User: Which surface of the target, a type II toxin-antitoxin system HicA family toxin, does this antibody Fv cover?

Target: MPYKVKVIEKVLTSLGFEKTKKKCAHARWRHPDGRGTTVPNHGCNEIGTGLFRKILKDIYITEDDFHNLI

Starting Fv: VH: EVQLVQSGAEVKKPGSSVKVSCKASGGTLSRYSVSWVRQAPGQGLEWMGGIIPNRGGTNYAQKFQGRVTITADESTSTAYMELSSLRSEDTAVYYCARLDLLTGLVDIWGQGTLVTVSS VL: NFMLTQPHSVSESPGKTVTISCTRSSGRINPYLLYWYQQRPGSAPTTVIYRGNERPSGVPDRFSGSIDSSSNSASLTISGLKTEDEADYYCQSYDYDNAADVFGGGTKLTVL

The predicted pose of the binder on its target:
């Protein structure tokens, strides 16, 4: 299922990630435990399945975990 | 029930190293990070560093950078903390704790390992 | 670097309410990464609050946490004080700029 960038950002925030300085079209999101991922800055755009799965892999949660967080 | 079981107390001489183990008994370190925290006698808690075991990524407190090495063996569900160039002020109880990467809960602390550094 | 400042000690009678403060000196508190720990003498710490205001299973609901963003401080409130609540209490926050967790200095709670 495609998700909007804003939904992914809300989940990252609730997990304790913080957005660092933007660079161009993407922002780095970091967690104190050393996790990090990169998310596009286009809040209303949908993220493709490949990037979505990479983000979940970077933050060590499953798709089911993600669905339960939204 | 899951426990974090740490290795036993150690007495060390200045200049030597110590390696403390922390094993998840009855459970896993998968999907957790492991933090190391120490407490000198009569003092507060001091964070040393942490690891995400299956990623291998580590963070170290600046105070310990260059002296601390944190590792993990996911196959045995064990994390390790090695502190080198020991000094008398490194005398402390050393704790491990695990943090659930999904919920953020620090759910289990190890029992602590007393390391005494004396000449 | 920042500091987390807690009162050195607090005391209160059984059945009453106590509040322990934790003030961050610089940078904003991330409410999802704010913790409170209880440590009884001779024991390992245990978590009583995580994510600023959530209780782990088994922690009584008389323990509560809150964050006041205007003062950049967190509070642990213990109502209906019991003698078993006598312990040291530590807050913890994360210093993203230095990639380090920071503990408060600790508060000794005495229940008289």

Expert: It covers a patch of helix, loop and strand. Light-chain loops lie over target Thr13 to Glu18 and Pro32, while heavy-chain loops reach target Pro32 to Arg35, Tyr60, Ile61 and Asp65. Numbering is sequential along each chain. The structures are computed, so every effect on binding is a prediction, not a measurement.

User: What does the first step, heavy-chain Arg31 to Ser and Ile52 to Phe, do?

Expert: It ranks lower than the start, with no reliable placement on the target. Serine cannot keep Arg31's salt bridge to target Asp65, and phenylalanine may crowd the spot where Ile52 meets target Asp33, Arg35 and Tyr60.

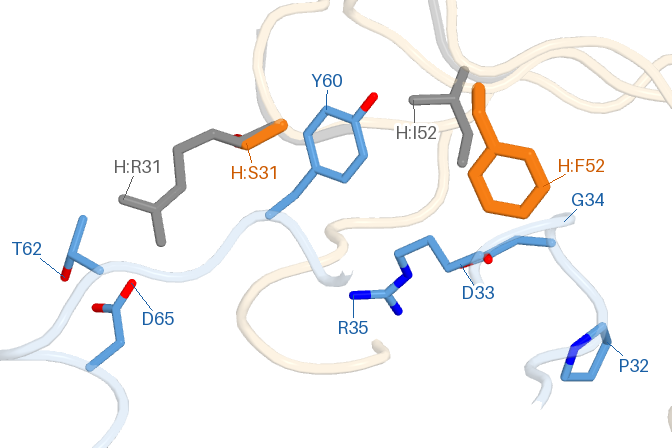
Heavy-chain Arg31 to Ser and Ile52 to Phe, overlaid on the earlier pose near target Arg35, Tyr60 and Asp65, with old side chains gray, new ones orange and target residues blue. Dashes in these pictures mark polar contacts in a single prediction; a bond that most other predictions lack is treated as absent in the text.

User: And heavy-chain Asn59 to Phe with light-chain Asn30 to Ser?

Expert: This also ranks lower, and its pose is uncertain. Asn59 hydrogen-bonds to the backbone of target Pro32, and Asn30 to target Glu18 and the Gly16 backbone. Phenylalanine's ring cannot make such a bond, and serine may be too short.

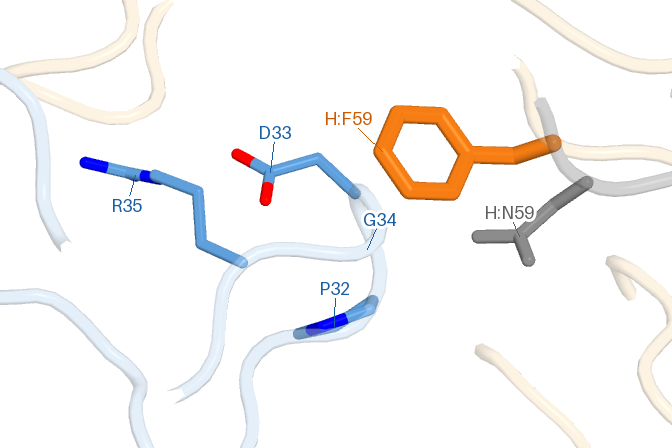
Heavy-chain Asn59 to Phe, overlaid on the earlier pose beside target Pro32 and Asp33.

User: What about heavy-chain Arg55 to Ser and light-chain Leu33 to Phe?

Expert: The pair ranks lower than the start. Arg55 rests against target Tyr60, and Leu33 against target Gly16 and Pro32. Serine may lose reach and a rigid ring may fit poorly, but there is no dependable pose to check.

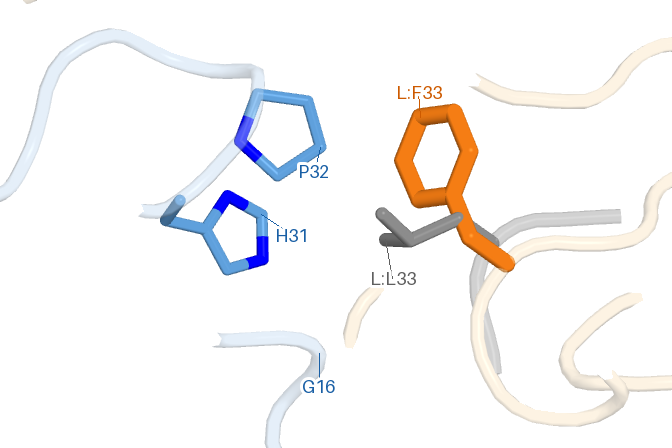
Light-chain Leu33 to Phe near target Gly16, His31 and Pro32.

User: Suppose heavy-chain Arg55 goes to Lys and light-chain Leu33 to Gly?

Expert: Again the variant ranks lower, leaving the start as the best design so far. Lysine keeps the charge but lacks arginine's flat end, and glycine removes the side chain covering target Pro32. Either could matter, and the new contacts are unresolved.

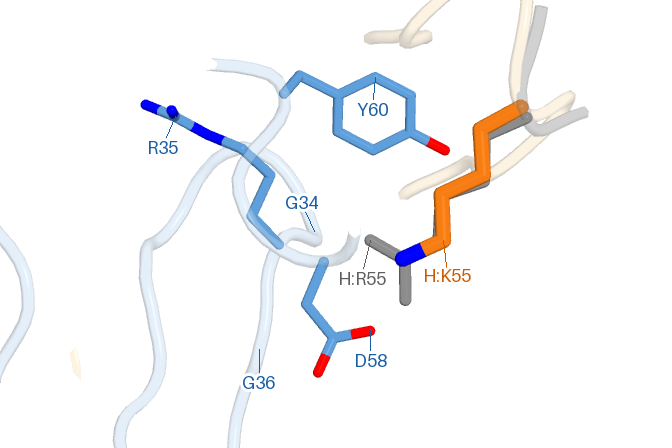
Heavy-chain Arg55 to Lys near target Arg35 and Tyr60.

User: How do heavy-chain Arg31 to His and Gly104 to Leu fare?

Expert: They rank far higher, and both carry forward. Gly104 has no steady contact, whereas leucine settles against target Leu15. Light-chain Tyr96 also gains contact with target His31 and a hydrogen bond to the Gly16 backbone. In exchange, heavy-chain His31 only grazes target Tyr60 and Asp65, giving up the salt bridge, and heavy-chain Leu101 loses its backbone bond to target Arg35. The new hydrophobic contact plausibly outweighs these losses, though the edits are not separated.

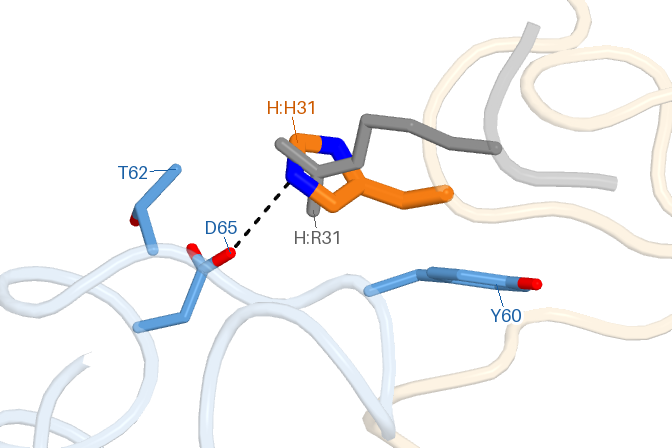
Heavy-chain Arg31 to His beside target Tyr60 and Asp65.

User: What follows from heavy-chain His31 to Arg and Asn54 to Ile?

Expert: This step ranks higher and becomes the best design so far. Arg31 restores the salt bridge to target Asp65. Asn54 has no steady contact by now, while Ile54 lies against target Tyr60, a suitable partner for a nonpolar side chain. Heavy-chain Arg55 also gains a hydrogen bond to the target Gly34 backbone. Both edits may contribute.

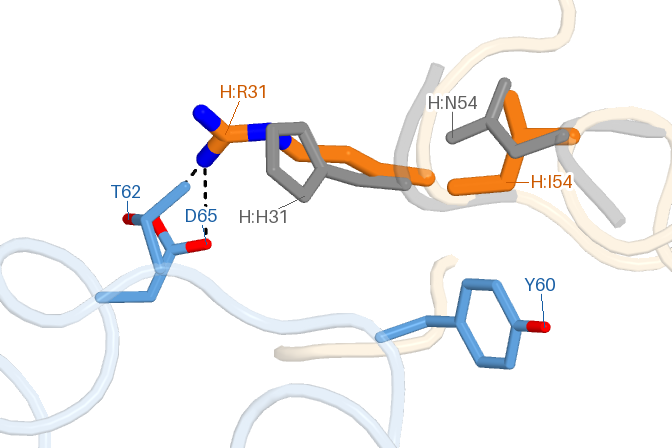
Heavy-chain His31 to Arg and Asn54 to Ile with target Tyr60 and Asp65.

User: And light-chain Asn30 to Thr with Ala100 to Leu?

Expert: That ranks far lower. Asn30 hydrogen-bonds to target Glu18, which threonine hardly reaches. Ala100 brushes target Pro32, but the larger leucine finds no lasting contact. Light-chain Tyr96 also slips off target Arg30 and His31, suggesting that the disturbance spreads.

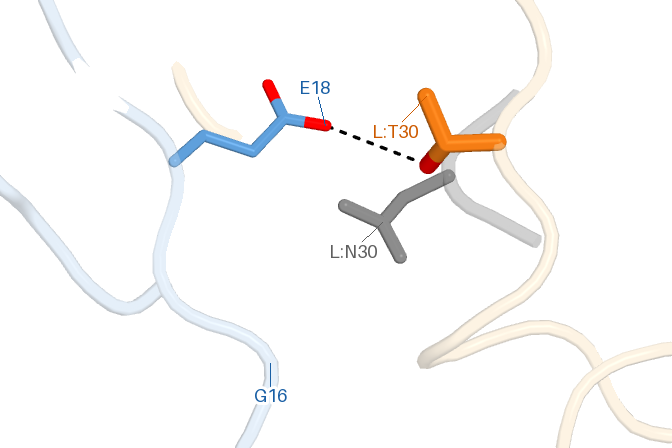
Light-chain Asn30 to Thr near target Gly16 and Glu18.

User: What of heavy-chain Arg55 to Lys with light-chain Asn30 to Asp?

Expert: It ranks far lower, without a trustworthy pose. Lysine may not reproduce Arg55's bond to target Gly34 or its fit against target Arg35 and Tyr60. Aspartate would put a negative charge beside target Glu18, probably replacing a hydrogen bond with repulsion.

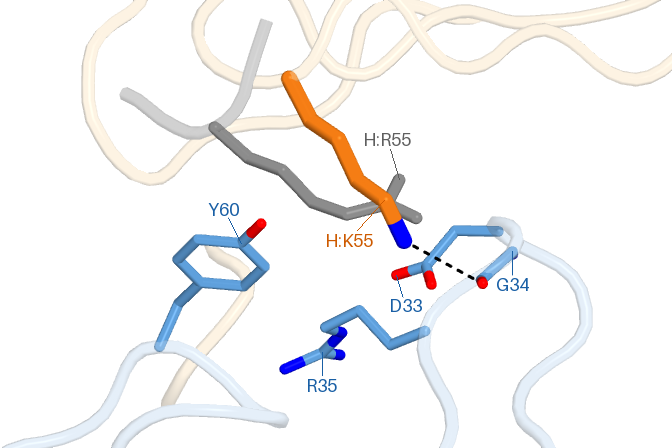
Heavy-chain Arg55 to Lys among target Gly34, Arg35 and Tyr60.

User: How about heavy-chain Ile52 to Lys and light-chain Tyr32 to Leu?

Expert: These rank far lower too, and the docking is unclear. Ile52 sits against target Asp33 and Arg35, where lysine's charge may be hard to bury. Leucine may cover target Thr13 and Ser14 less well than Tyr32's broad ring.

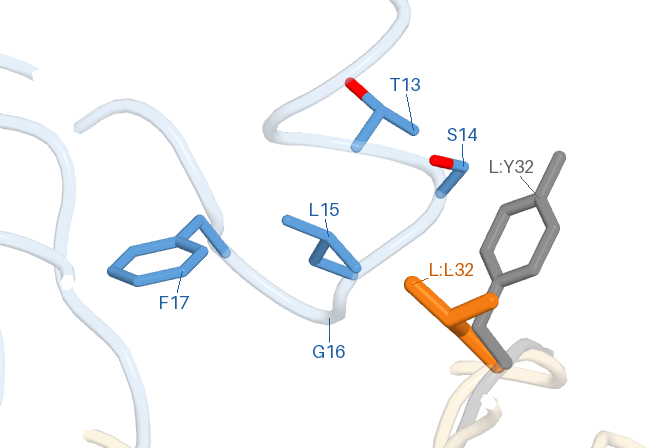
Light-chain Tyr32 to Leu, overlaid on the earlier pose by target Thr13 and Ser14.

User: What happens with light-chain Leu33 to Met and Tyr94 to Ala?

Expert: The design ranks higher, and both edits are kept. Methionine retains leucine's contacts with target Gly16 and Pro32 and adds target His31. Alanine still touches target Pro32, as tyrosine does. Nearby, heavy-chain Asn59 moves its hydrogen bond from the backbone of target Asp33 to that of Pro32. A flexible side chain and a smaller neighbour may together fit the proline better.

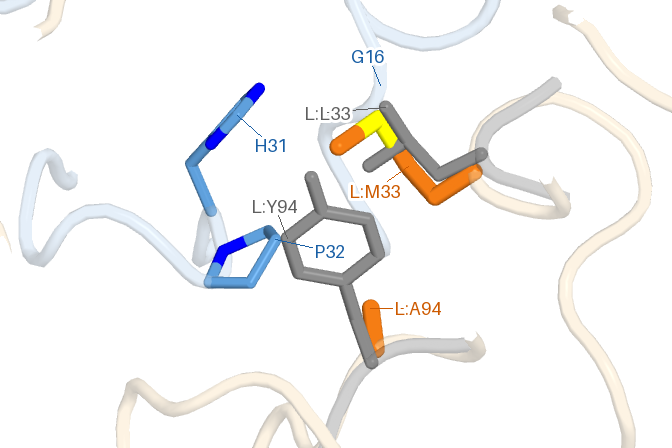
Light-chain Leu33 to Met and Tyr94 to Ala around target Gly16, His31 and Pro32.

User: And light-chain Asp95 to Val with Tyr96 to Ile?

Expert: They rank far lower than the best design so far. Tyr96 hydrogen-bonds to the target Gly16 backbone and spans target Gly16 to Glu18 and Arg30 to Pro32. Isoleucine keeps only Glu18, Arg30 and Pro32 of these, and light-chain Asp97 loses its salt bridge to target Arg30. Position 95 just skims target Pro32 either way, so losing the tyrosine is the likelier cause.

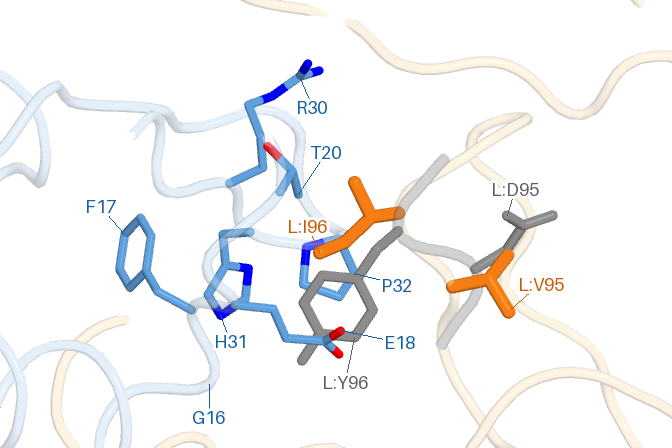
Light-chain Asp95 to Val and Tyr96 to Ile facing target Gly16, Glu18, Arg30 and Pro32.

User: What do light-chain Ala99 to Ser and Asp101 to Tyr do?

Expert: The ranking stays about level, so neither is kept. Serine, like alanine, remains at the fringe. Tyrosine makes fuller contact with target Pro32 than aspartate does, but light-chain Met33 loses target His31, so the changes may cancel.

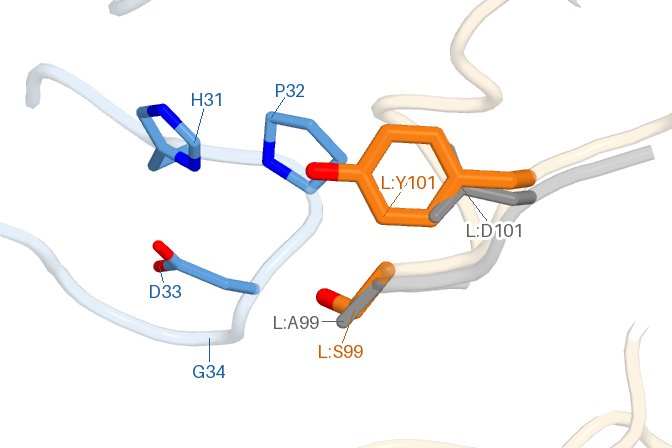
Light-chain Ala99 to Ser and Asp101 to Tyr near target His31, Pro32 and Gly34.

User: How does heavy-chain Leu104 to Asn with light-chain Arg51 to Gln compare?

Expert: It ranks far lower. Asparagine trades leucine's nonpolar contact with target Leu15 for hydrogen bonds to that residue's backbone and to target His31. Glutamine loses Arg51's bond to the target Ser14 backbone. Polar groups must shed water to pair, so the new bonds may not repay what is lost.

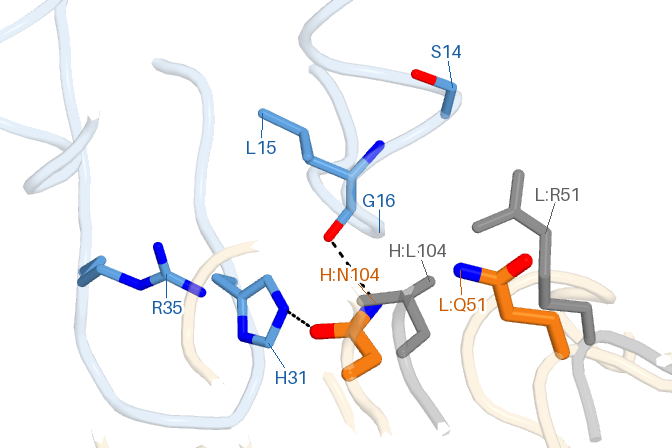
Heavy-chain Leu104 to Asn and light-chain Arg51 to Gln by target Ser14, Leu15 and His31.

User: And heavy-chain Leu104 to Tyr with light-chain Ala99 to Phe?

Expert: This pair also ranks far lower. Tyrosine leaves target Leu15 for target His31 and Asp33. Phenylalanine presses on target Arg30, Pro32 and Gly34, where alanine makes little contact, while light-chain Tyr96 loses target Phe17, Arg30 and His31. The added bulk seems to displace more useful contacts.

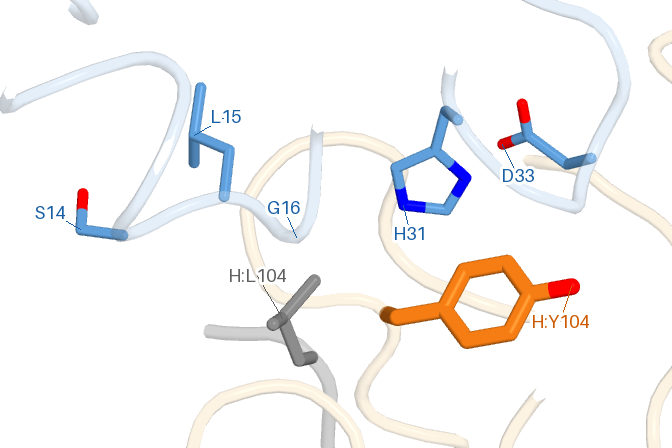
Heavy-chain Leu104 to Tyr near target Leu15, His31 and Asp33.

User: What about heavy-chain Leu104 to Ile and light-chain Tyr96 to Met?

Expert: The result ranks far lower. Isoleucine still meets target Leu15. Methionine touches target Glu18, His31 and Pro32, but loses tyrosine's bond to target Gly16 and its contacts with Phe17 and Arg30. That points toward the tyrosine again, though isoleucine's different branching could contribute.

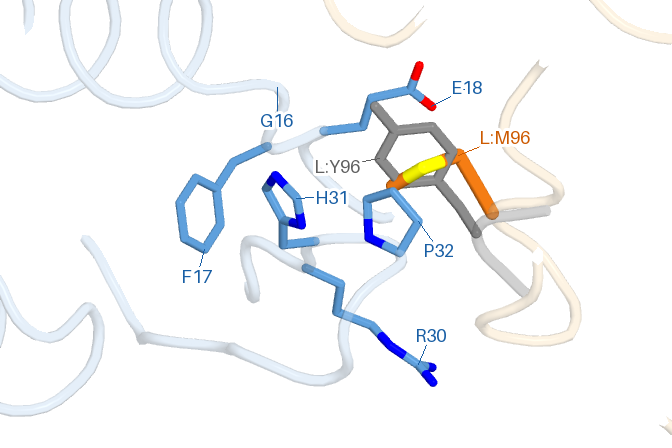
Light-chain Tyr96 to Met facing target Gly16 to Glu18 and Arg30 to Pro32.

User: Which design is best overall?

Expert: The one carrying heavy-chain Asn54 to Ile and Gly104 to Leu, plus light-chain Leu33 to Met and Tyr94 to Ala. It ranks far higher than the start, and its interface is predicted with confidence.

Final Fv: VH: EVQLVQSGAEVKKPGSSVKVSCKASGGTLSRYSVSWVRQAPGQGLEWMGGIIPIRGGTNYAQKFQGRVTITADESTSTAYMELSSLRSEDTAVYYCARLDLLTLLVDIWGQGTLVTVSS VL: NFMLTQPHSVSESPGKTVTISCTRSSGRINPYMLYWYQQRPGSAPTTVIYRGNERPSGVPDRFSGSIDSSSNSASLTISGLKTEDEADYYCQSADYDNAADVFGGGTKLTVL

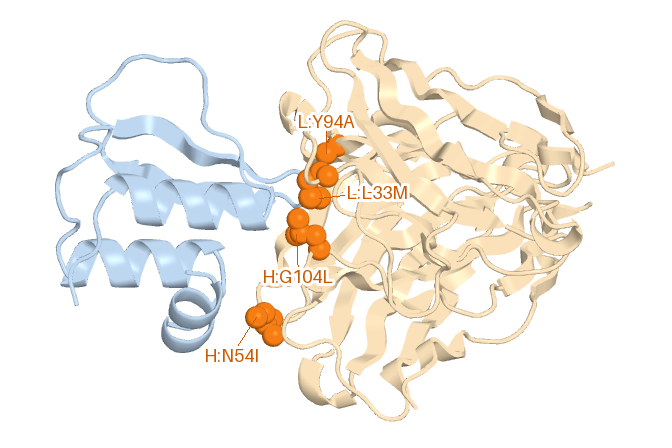
The whole final complex, with the target pale blue, the binder pale orange and side chains that differ from the start as orange spheres.

User: What does this target want from a binder?

Expert: Since the edits come in pairs, single-position preferences are inferences. The predictions favor nonpolar side chains of fitting size: heavy-chain Leu104 on target Leu15, heavy-chain Ile54 on target Tyr60, heavy-chain Ile52 against target Asp33 and Arg35, and light-chain Met33 and Ala94 around target Pro32. They also favor light-chain Tyr96, which spans two target segments while hydrogen-bonding to the backbone.

Around that core, they favor salt bridges from heavy-chain Arg31 to target Asp65 and light-chain Asp97 to target Arg30, neutral light-chain Asn30 beside target Glu18, and bonds to the target backbone from heavy-chain Arg55 and Asn59 and light-chain Arg51.

They disfavor variants with a polar or aromatic residue at heavy-chain 104, no ring at light-chain 96, a charge or ring at heavy-chain 52, or an acid facing target Glu18.